Client: The target is an Arm DNA-binding domain-containing protein from Pseudomonas: MGTRMPLTALQVKNAAPRERDYGLADGGGLFLWIRAAGGKSWRFRFRLDAKQSHISLGTVDKVTLAQARGGCARFRRRLLRSYYQ

The starting nanobody, numbered sequentially along its chain, is: QVKLEESGGGSVQTGGSLRLTCAASGRTFRIYGMGWFRQAPGKEREFVSGISWRSGSTGYADSVKGRFTISRDNAKNTVDLQMNSLKPEDTAIYYCAALAADPDDPDGIVSLYWGQGTQVTVSS

Structure prediction before any mutation:
């Protein structure tokens, strides 16, 4: 299981700002992004043709971990279906 | 990373059938979905069909609904496309695609991977 374990709700709540912005991976492209200034948001990160991109899924105070996982799954399906449309 | 190998392409007459298979291999890859795209000469690659890996939910392009069926075998990491009632406009190179997490990426970013393609030719 090494370095890639799913986040728990407690880990999301307790993630604290550091000197620099940082991310915690949940898997499936979902990241919790923690800004040095203190905000926390969800990002879906993906790579197409060696280019990394991301989509903001909202802030932690408006979007729960479960909701973020659902959004990530929907974007993964869209990515596979719609990439060339 | 993940390696995709297509098989089952070939030539068939209008009204015929073909079955394509794509096998995914690669250490510790987590597959989230697989699908098929096709590209006819001079055209953009287009979505044909896809399947979500865990749920098995399927999607089809309107042009193939009712004629093509996608299925998966999670144990073998394969996806199949059964193509029935083939028409000349189905002639294309068919590419397998997989949405997967790269085990060498510590961030767990999902990536879209492609096979090399297999030719399908439908003659009248």
């Amino acid at each position: 299981m090494g370095t890639r374990m799913p986040l728990t709700a407690l880990q999301v709540k307790n993630a604290a700002p550091r000197e620099r912005d940082y991310g915690l991976a949940d898997g499936g492209g979902l990241f919790l992004w923690i800004r040095a200034a203190g905000g926390k948001s969800w990002r879906f990160r993906f790579r197409l043709d060696a280019k990394q991109s991301h989509i903001s899924l909202g802030t932690v105070d408006k979007v729960t971990l479960a909701q973020a996982r659902g959004g990530c799954a929907r974007f993964r399906r869209r990515l596979l279906r719609s990439y060339y449309q | 990373q993940v390696k995709l190998e297509e098989s089952g392409g070939g030539s068939v007459q209008t009204g015929g059938s073909l079955r394509l298979t794509c096998a995914a291999s690669g250490r510790t890859f987590r597959i989230y979905g697989m699908g098929w795209f096709r590209q006819a000469p001079g055209k953009e690659r287009e979505f044909v069909s896809g399947i979500s890996w865990r749920s098995g939910s399927t999607g089809y392009a309107d042009s193939v609904k009712g004629r093509f069926t996608i299925s998966r075998d999670n144990a073998k990491n394969t996806v199949d496309l059964q193509m029935n009632s083939l028409k000349p406009e189905d002639t294309a190179i068919y590419y397998c695609a997989a949405l997967a997490a790269d085990p060498d990426d510590p961030d767990g970013i999902v990536s879209l991977y492609w096979g090399q393609g297999t030719q399908v030719t439908v003659s009248s």

Consultant: All structures and outcomes here are computed predictions, not laboratory measurements.

Client: The first variant is A101V. The binder's Ala101, in CDR3, has no steady contact with the target. What happens?

Consultant: The substitution is predicted to be tolerated, with no clear gain, so it is not kept. Val101 only grazes target Gly28, while binder Val110 picks up target Gly29.

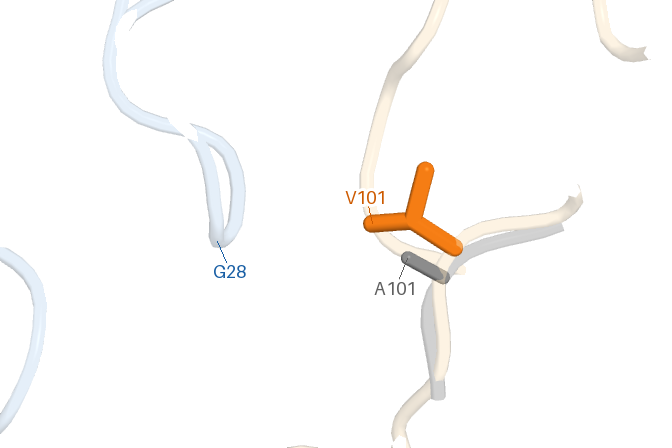
A101V beside target Gly28, with the old side chain gray, the new one orange and the target blue. Throughout, dashed lines are the polar contacts of just the one model drawn; the description keeps to bonds found in a majority of the models.

Client: What about G33F/L112Q? Binder Gly33 brushes target Leu80, while binder Leu112 pairs its backbone with target Arg47 and rests against Leu48 and Tyr83.

Consultant: Predicted affinity decreases sharply, and no reliable pose emerges. Phenylalanine may crowd the interface, or glutamine may suit the hydrophobic patch poorly; the two effects cannot be separated.

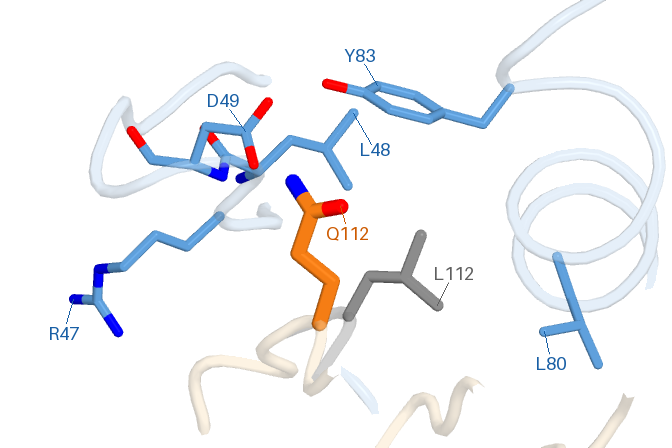
L112Q laid onto the earlier pose, near target Arg47, Leu48 and Tyr83.

Client: And Y32Q/P103D? In CDR1, Tyr32 lies against target Gly28 and Arg76 and hydrogen-bonds to the Gly28 backbone. Binder Pro103 has no steady partner.

Consultant: The pair is predicted to be severely damaging, leaving the binder's placement uncertain. Lost aromatic packing or a more flexible CDR3 could contribute, but there are no dependable contacts to check.

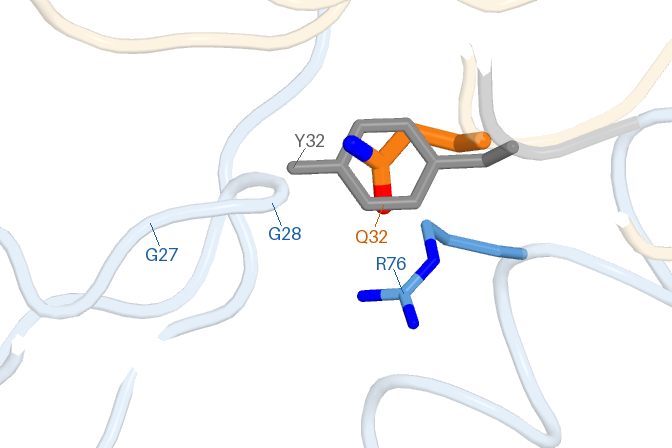
Y32Q near target Gly27, Gly28 and Arg76.

Client: How does D102Q/D107F fare? Binder Asp102 makes no lasting contact, while Asp107 touches target Phe31 and forms a salt bridge with target Arg45.

Consultant: The modelled interaction gets much weaker, with no trustworthy pose. Phenylalanine cannot keep that salt bridge, and removing two negative charges probably reduces attraction to this arginine-rich surface.

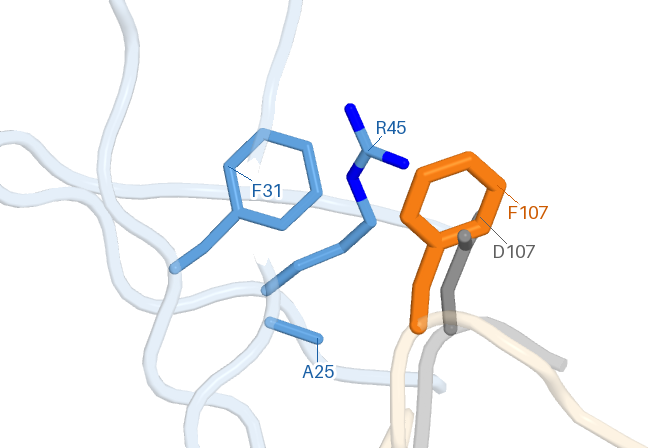
D107F with target Ala25, Phe31 and Arg45.

Client: Next is S52V/L112H. Ser52, in CDR2, skims target Arg77, and binder Leu112 contacts target Arg47, Leu48 and Tyr83.

Consultant: Predicted affinity decreases. Val52 scarcely reaches target Leu80. His112 still meets target Leu48 and Tyr83, but the backbone hydrogen bond to Arg47 is gone. That loss is a plausible cause, though S52V may share responsibility.

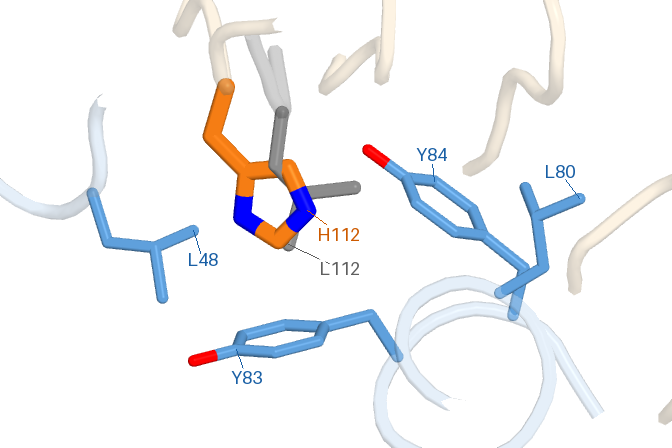
L112H among target Leu48, Leu80, Tyr83 and Tyr84.

Client: What does G33D/A101V/P103E do? Of these binder residues, Gly33 lightly touches target Leu80, and the others have no regular contact.

Consultant: It is predicted to be advantageous and becomes the working design. Asp33 forms a salt bridge with target Arg76, and Glu103 forms one with target Arg4 while touching Gly2. Val101 grazes target Gly28. Elsewhere, binder Asp107 gains a salt bridge to target Arg47, and binder Tyr32 and Val110 reach target Gly27 and Gly29, respectively. Matching acids to arginines probably helps, although no single substitution can be credited.

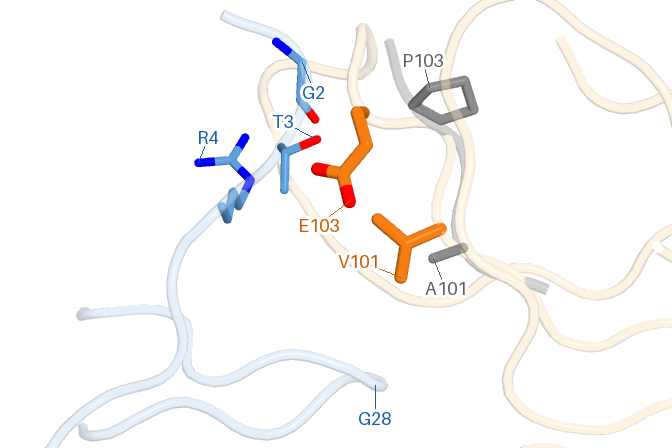
P103E and A101V with target Gly2, Thr3, Arg4 and Gly28.

Client: From there, consider D107Y/V110Y/S111Y. Binder Asp107 bridges to target Arg47 and hydrogen-bonds to Gln52. Binder Val110 sits against target Gly28, Gly29, Phe44 and Phe46, pairing backbones with Arg47. Binder Ser111 also hydrogen-bonds to that arginine.

Consultant: Predicted affinity decreases steeply, and the complex has no dependable arrangement. Three large rings may not fit this closely engaged stretch, and a salt bridge is sacrificed too.

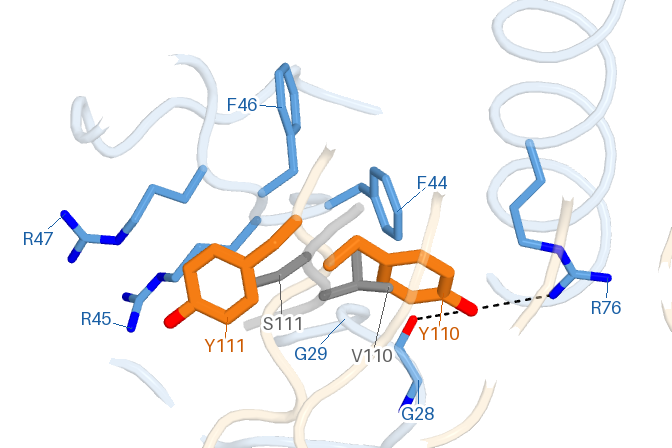
V110Y and S111Y near target Gly28, Phe44, Phe46 and Arg47.

Client: And S111V alone, replacing the binder serine that hydrogen-bonds to target Arg47?

Consultant: That is predicted to be highly damaging, with no convincing pose. Valine lacks the hydroxyl and branches close to the backbone, suggesting that this position needs a small, polar side chain.

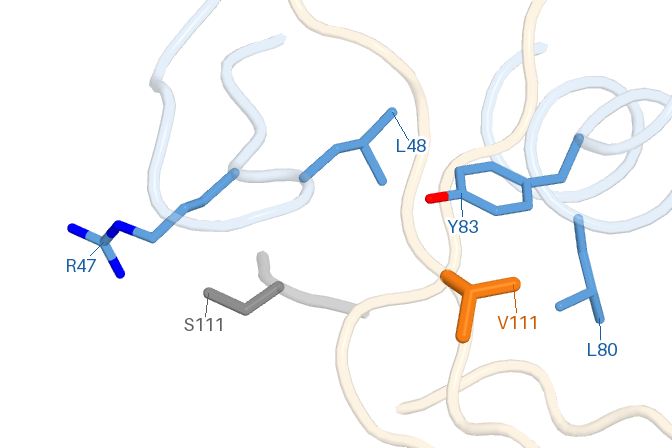
S111V laid onto the earlier pose, beside target Arg47, Leu48 and Tyr83.

Client: What about Y32N/E103D? Binder Tyr32 now contacts target Gly27, Gly28 and Arg76, with its hydrogen bond to Gly28. Binder Glu103 touches target Gly2 and bridges to Arg4.

Consultant: The modelled interaction gets stronger, and both substitutions enter the working design. Asn32 keeps only target Arg76, while Asp103 moves to target Thr3, touching it and making a hydrogen bond. These contacts do not readily explain the gain. They do show that the ring is dispensable here, so its loss is an incomplete explanation for Y32Q/P103D.

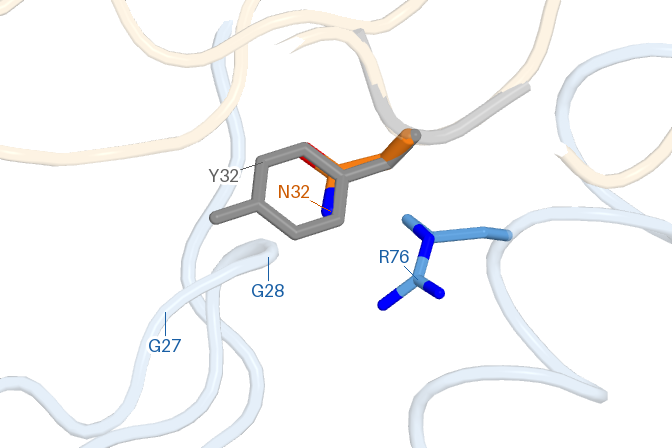
Y32N beside target Gly27, Gly28 and Arg76.

Client: Then comes R30Y/N32R, in CDR1. Arg30 rests on target Thr3, and Asn32 on target Arg76.

Consultant: There is a large decrease in predicted affinity. Tyr30 touches target Gly2 and hydrogen-bonds to its backbone, Arg32 lies against target Gly28 and Arg76, and binder Leu99 gains target Leu80. Placing a positive charge beside Arg76 may outweigh the added contacts, though neither substitution is isolated.

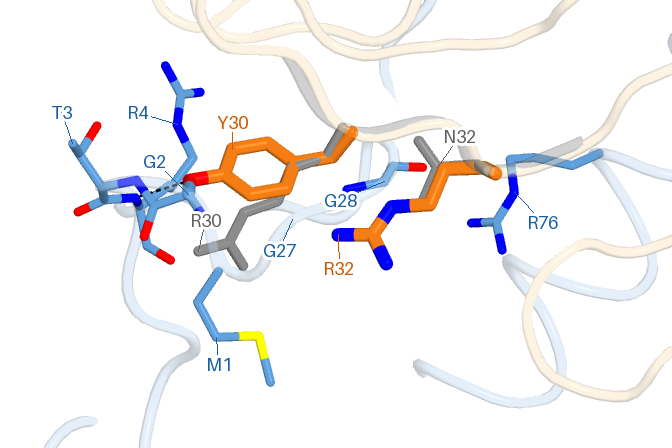
R30Y and N32R with target Gly2, Thr3, Gly28 and Arg76.

Client: How about V110F? Binder Val110 nestles among target Gly28, Gly29, Phe44 and Phe46, with its backbone bonded to Arg47.

Consultant: The modelled interaction gets far weaker, and the binder cannot be placed with confidence. The space probably fits valine too closely to accept a ring without disturbing the backbone pairing. The earlier variant containing V110Y is consistent with that.

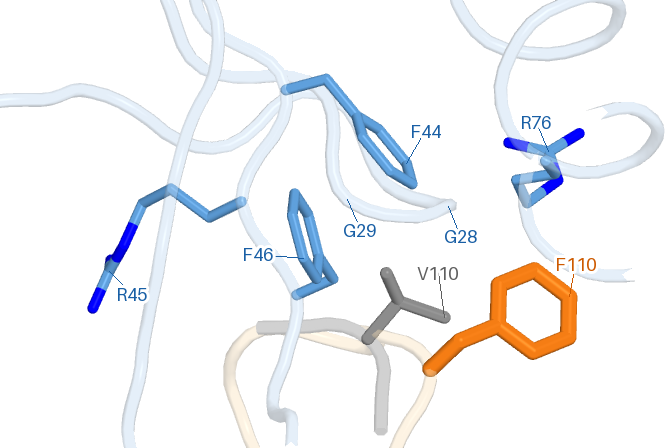
V110F among target Gly28, Gly29, Phe44 and Phe46.

Client: What happens with L99R? Leu99, early in CDR3, leans on Arg76 and Leu79 of a target helix.

Consultant: It is predicted to be very damaging, and no reliable pose remains. Leucine can lie along the hydrocarbon part of target Arg76, whereas another arginine would likely be repelled.

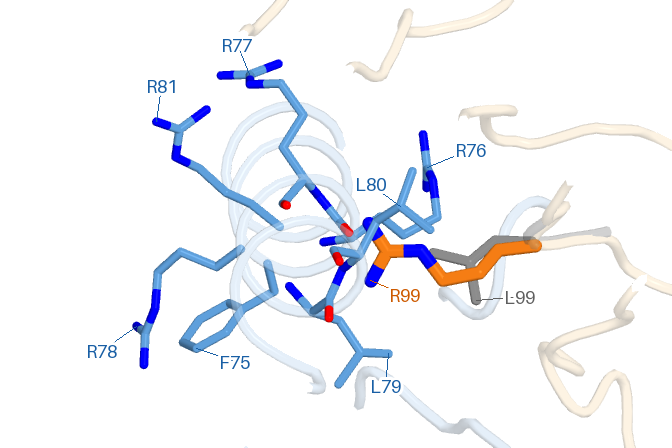
L99R laid onto the earlier pose, near target Arg76, Leu79 and Leu80.

Client: And G59L/D105V/S111W? Binder Gly59 just reaches target Arg81. Binder Asp105 and Ser111 hold target Arg47 through a salt bridge and a hydrogen bond, respectively.

Consultant: Predicted affinity decreases greatly, leaving the geometry unresolved. Two polar partners of target Arg47 become hydrophobic at once, a likely cost given S111V. The effect of G59L is unknown.

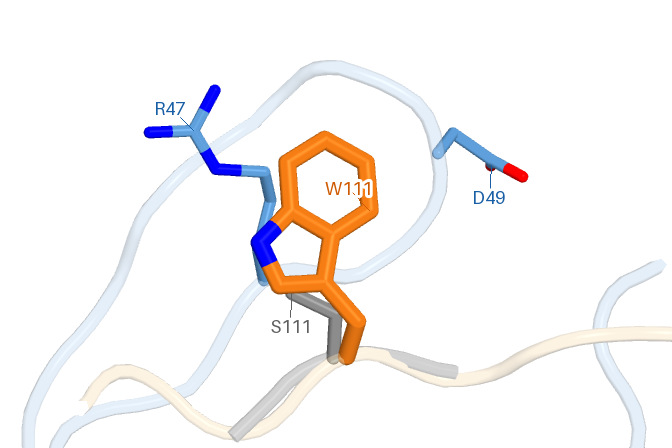
S111W beside target Arg47 and Asp49.

Client: What does I109T do? Binder Ile109 lies across the target's strands, touching Phe31, Arg45, Phe46, Arg47 and Gln52.

Consultant: The modelled interaction gets much weaker. Thr109 loses target Phe31, keeps the others and hydrogen-bonds to Gln52, while binder Asp107 loses its own bond to that glutamine. Binder Val110 adds a backbone bond to target Arg45. The new hydrogen bonds apparently cannot repay the lost hydrophobic packing.

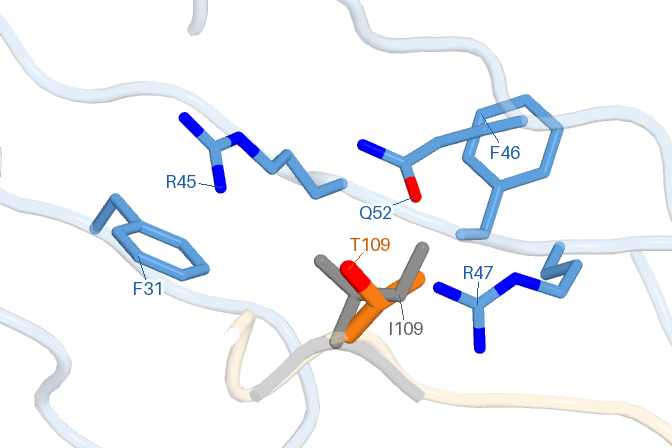
I109T with target Phe31, Arg45, Phe46, Arg47 and Gln52.

Client: What about D107T/V110D? Binder Asp107 holds target Arg47 by a salt bridge and Gln52 by a hydrogen bond. Binder Val110 meets target Gly28, Gly29, Phe44 and Phe46 and pairs backbones with Arg47.

Consultant: This variant is predicted to be severely damaging, with no credible placement of the binder. Threonine cannot keep the salt bridge, and burying an aspartate against two phenylalanines is probably costly. Either substitution, or both, could be responsible.

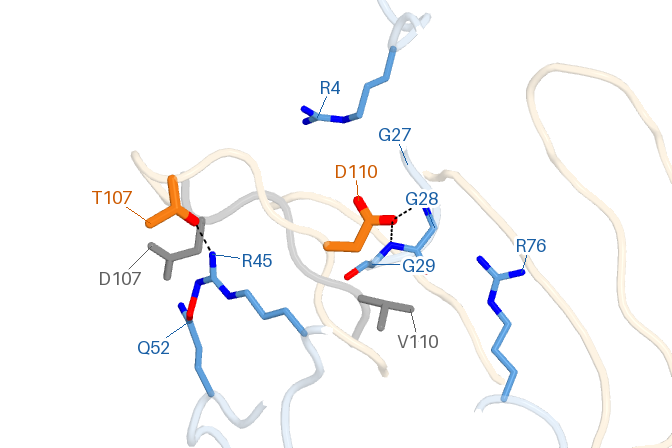
V110D and D107T near target Gly28, Gly29, Arg45 and Gln52.

Client: Next is D33E. Binder Asp33 has a salt bridge with target Arg76.

Consultant: Predicted affinity increases, so Glu33 joins the working design. It lies along target Arg76, Arg77 and Leu80 and makes its salt bridge with Arg81 instead. Binder Ser52 and the backbone of Ser57 gain hydrogen bonds to target Arg81, and binder Leu99 gains target Leu80. The extra methylene seems to give better reach and packing along the helix while preserving the charge.

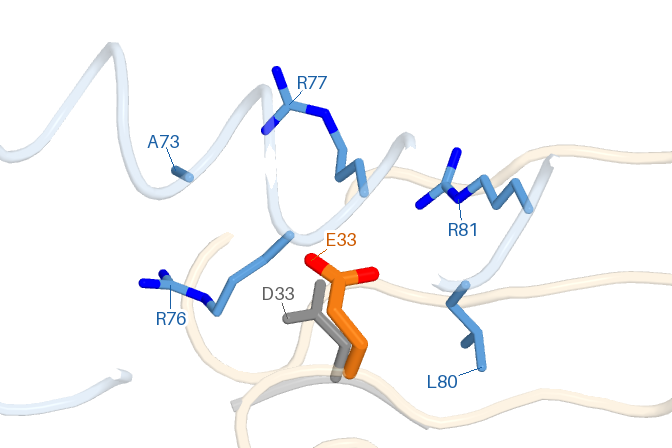
D33E alongside target Arg76, Arg77, Leu80 and Arg81.

Client: How does G108K/I109L fare? Binder Gly108 brushes target Arg4 and Phe31, and binder Ile109 covers target Phe31, Arg45, Phe46, Arg47 and Gln52.

Consultant: The pair is predicted to be tolerated, without benefit, and the working design stays. Lys108 touches target Ala25, and Leu109 retains all of isoleucine's partners. Set beside I109T, this suggests that hydrophobic bulk matters more at 109 than exact branching.

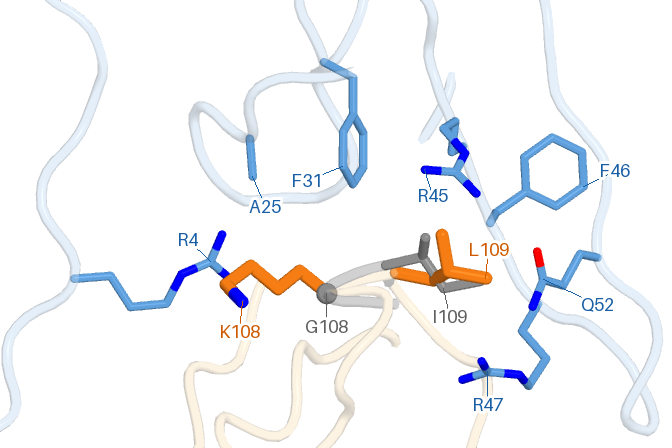
I109L and G108K with target Ala25, Phe31, Phe46 and Arg47.

Client: What about R30Y/G108D? Binder Arg30 contacts target Thr3, while binder Gly108 skims target Arg4 and Phe31.

Consultant: Predicted affinity is essentially unchanged, and neither substitution is kept. Tyr30 has no steady contact, Asp108 forms a salt bridge with target Arg4, and binder Asp103 gains hydrogen bonds to target Thr3. Gains and losses may cancel. Tolerance of R30Y here also casts more suspicion on N32R in the earlier pair, although the backgrounds differ.

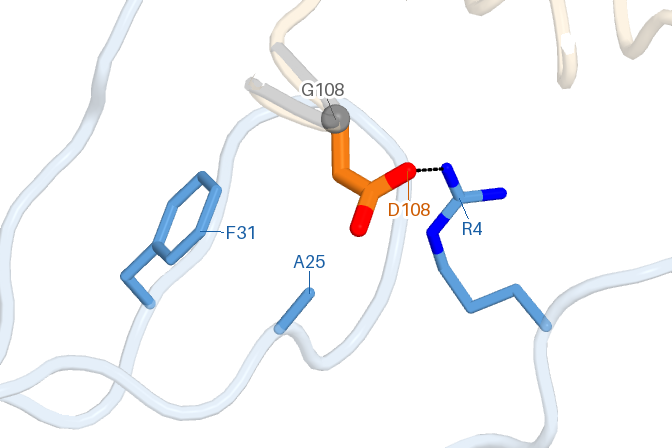
G108D near target Arg4, Ala25 and Phe31.

Client: And G108F, at the same binder glycine bordering target Arg4 and Phe31?

Consultant: This is predicted to be strongly damaging. Phe108 rests against target Arg4 and Ala25, so the contacts alone do not explain it. Since variants carrying lysine or aspartate are tolerated, glycine is not essential; a rigid, hydrophobic ring may suit this spot poorly.

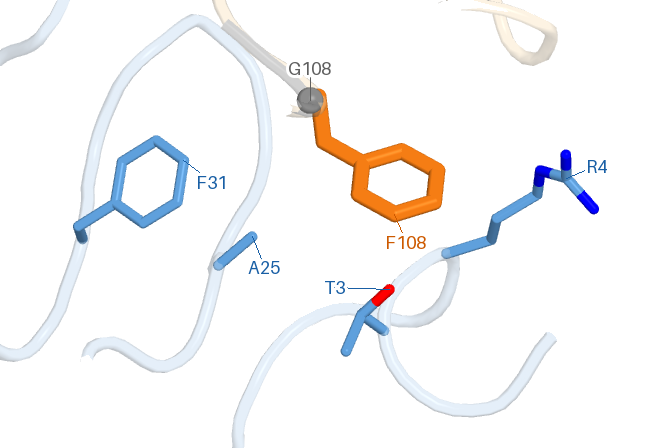
G108F near target Thr3, Arg4, Ala25 and Phe31.

Client: Which design is best overall?

Consultant: The one carrying Y32N/G33E/A101V/P103D, whose predicted affinity is far higher than the starting design's and whose interface is modelled with confidence: QVKLEESGGGSVQTGGSLRLTCAASGRTFRINEMGWFRQAPGKEREFVSGISWRSGSTGYADSVKGRFTISRDNAKNTVDLQMNSLKPEDTAIYYCAALAVDDDDPDGIVSLYWGQGTQVTVSS

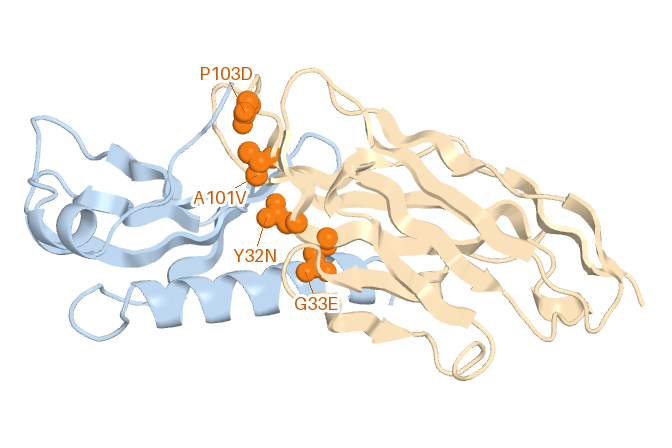
The final complex, with the target pale blue, the binder pale orange and the side chains that differ from the start as orange spheres.

Client: So what does this target want from a binder?

Consultant: The predictions favor a CDR3 fitted closely to the target's strands. That means isoleucine or leucine at binder position 109, compact valine at 110, small polar serine at 111 and leucine at 112, with the backbones of 110 and 112 bonded to target Arg47. Binder Asp105 and Asp107 complement that arginine's charge.

Along the target helix, they favor hydrophobic Leu99 and a glutamate at binder position 33, long enough to reach target Arg81, which CDR2 also holds through hydrogen bonds. Binder Asn32, Val101 and Asp103 belong to the best design, but show gains only in combinations. Framework Phe37, Arg45, Phe47 and Trp114 cover target Leu80, Arg81, Tyr83 and Tyr84, though no variant tests them.

The predictions argue against aromatic rings at binder positions 108 and 110, a smaller polar residue at 109, hydrophobic replacements at 111 and positive charge near target Arg76. They also favor keeping the acids at 105 and 107, since every combination that removes one is predicted to bind far more weakly.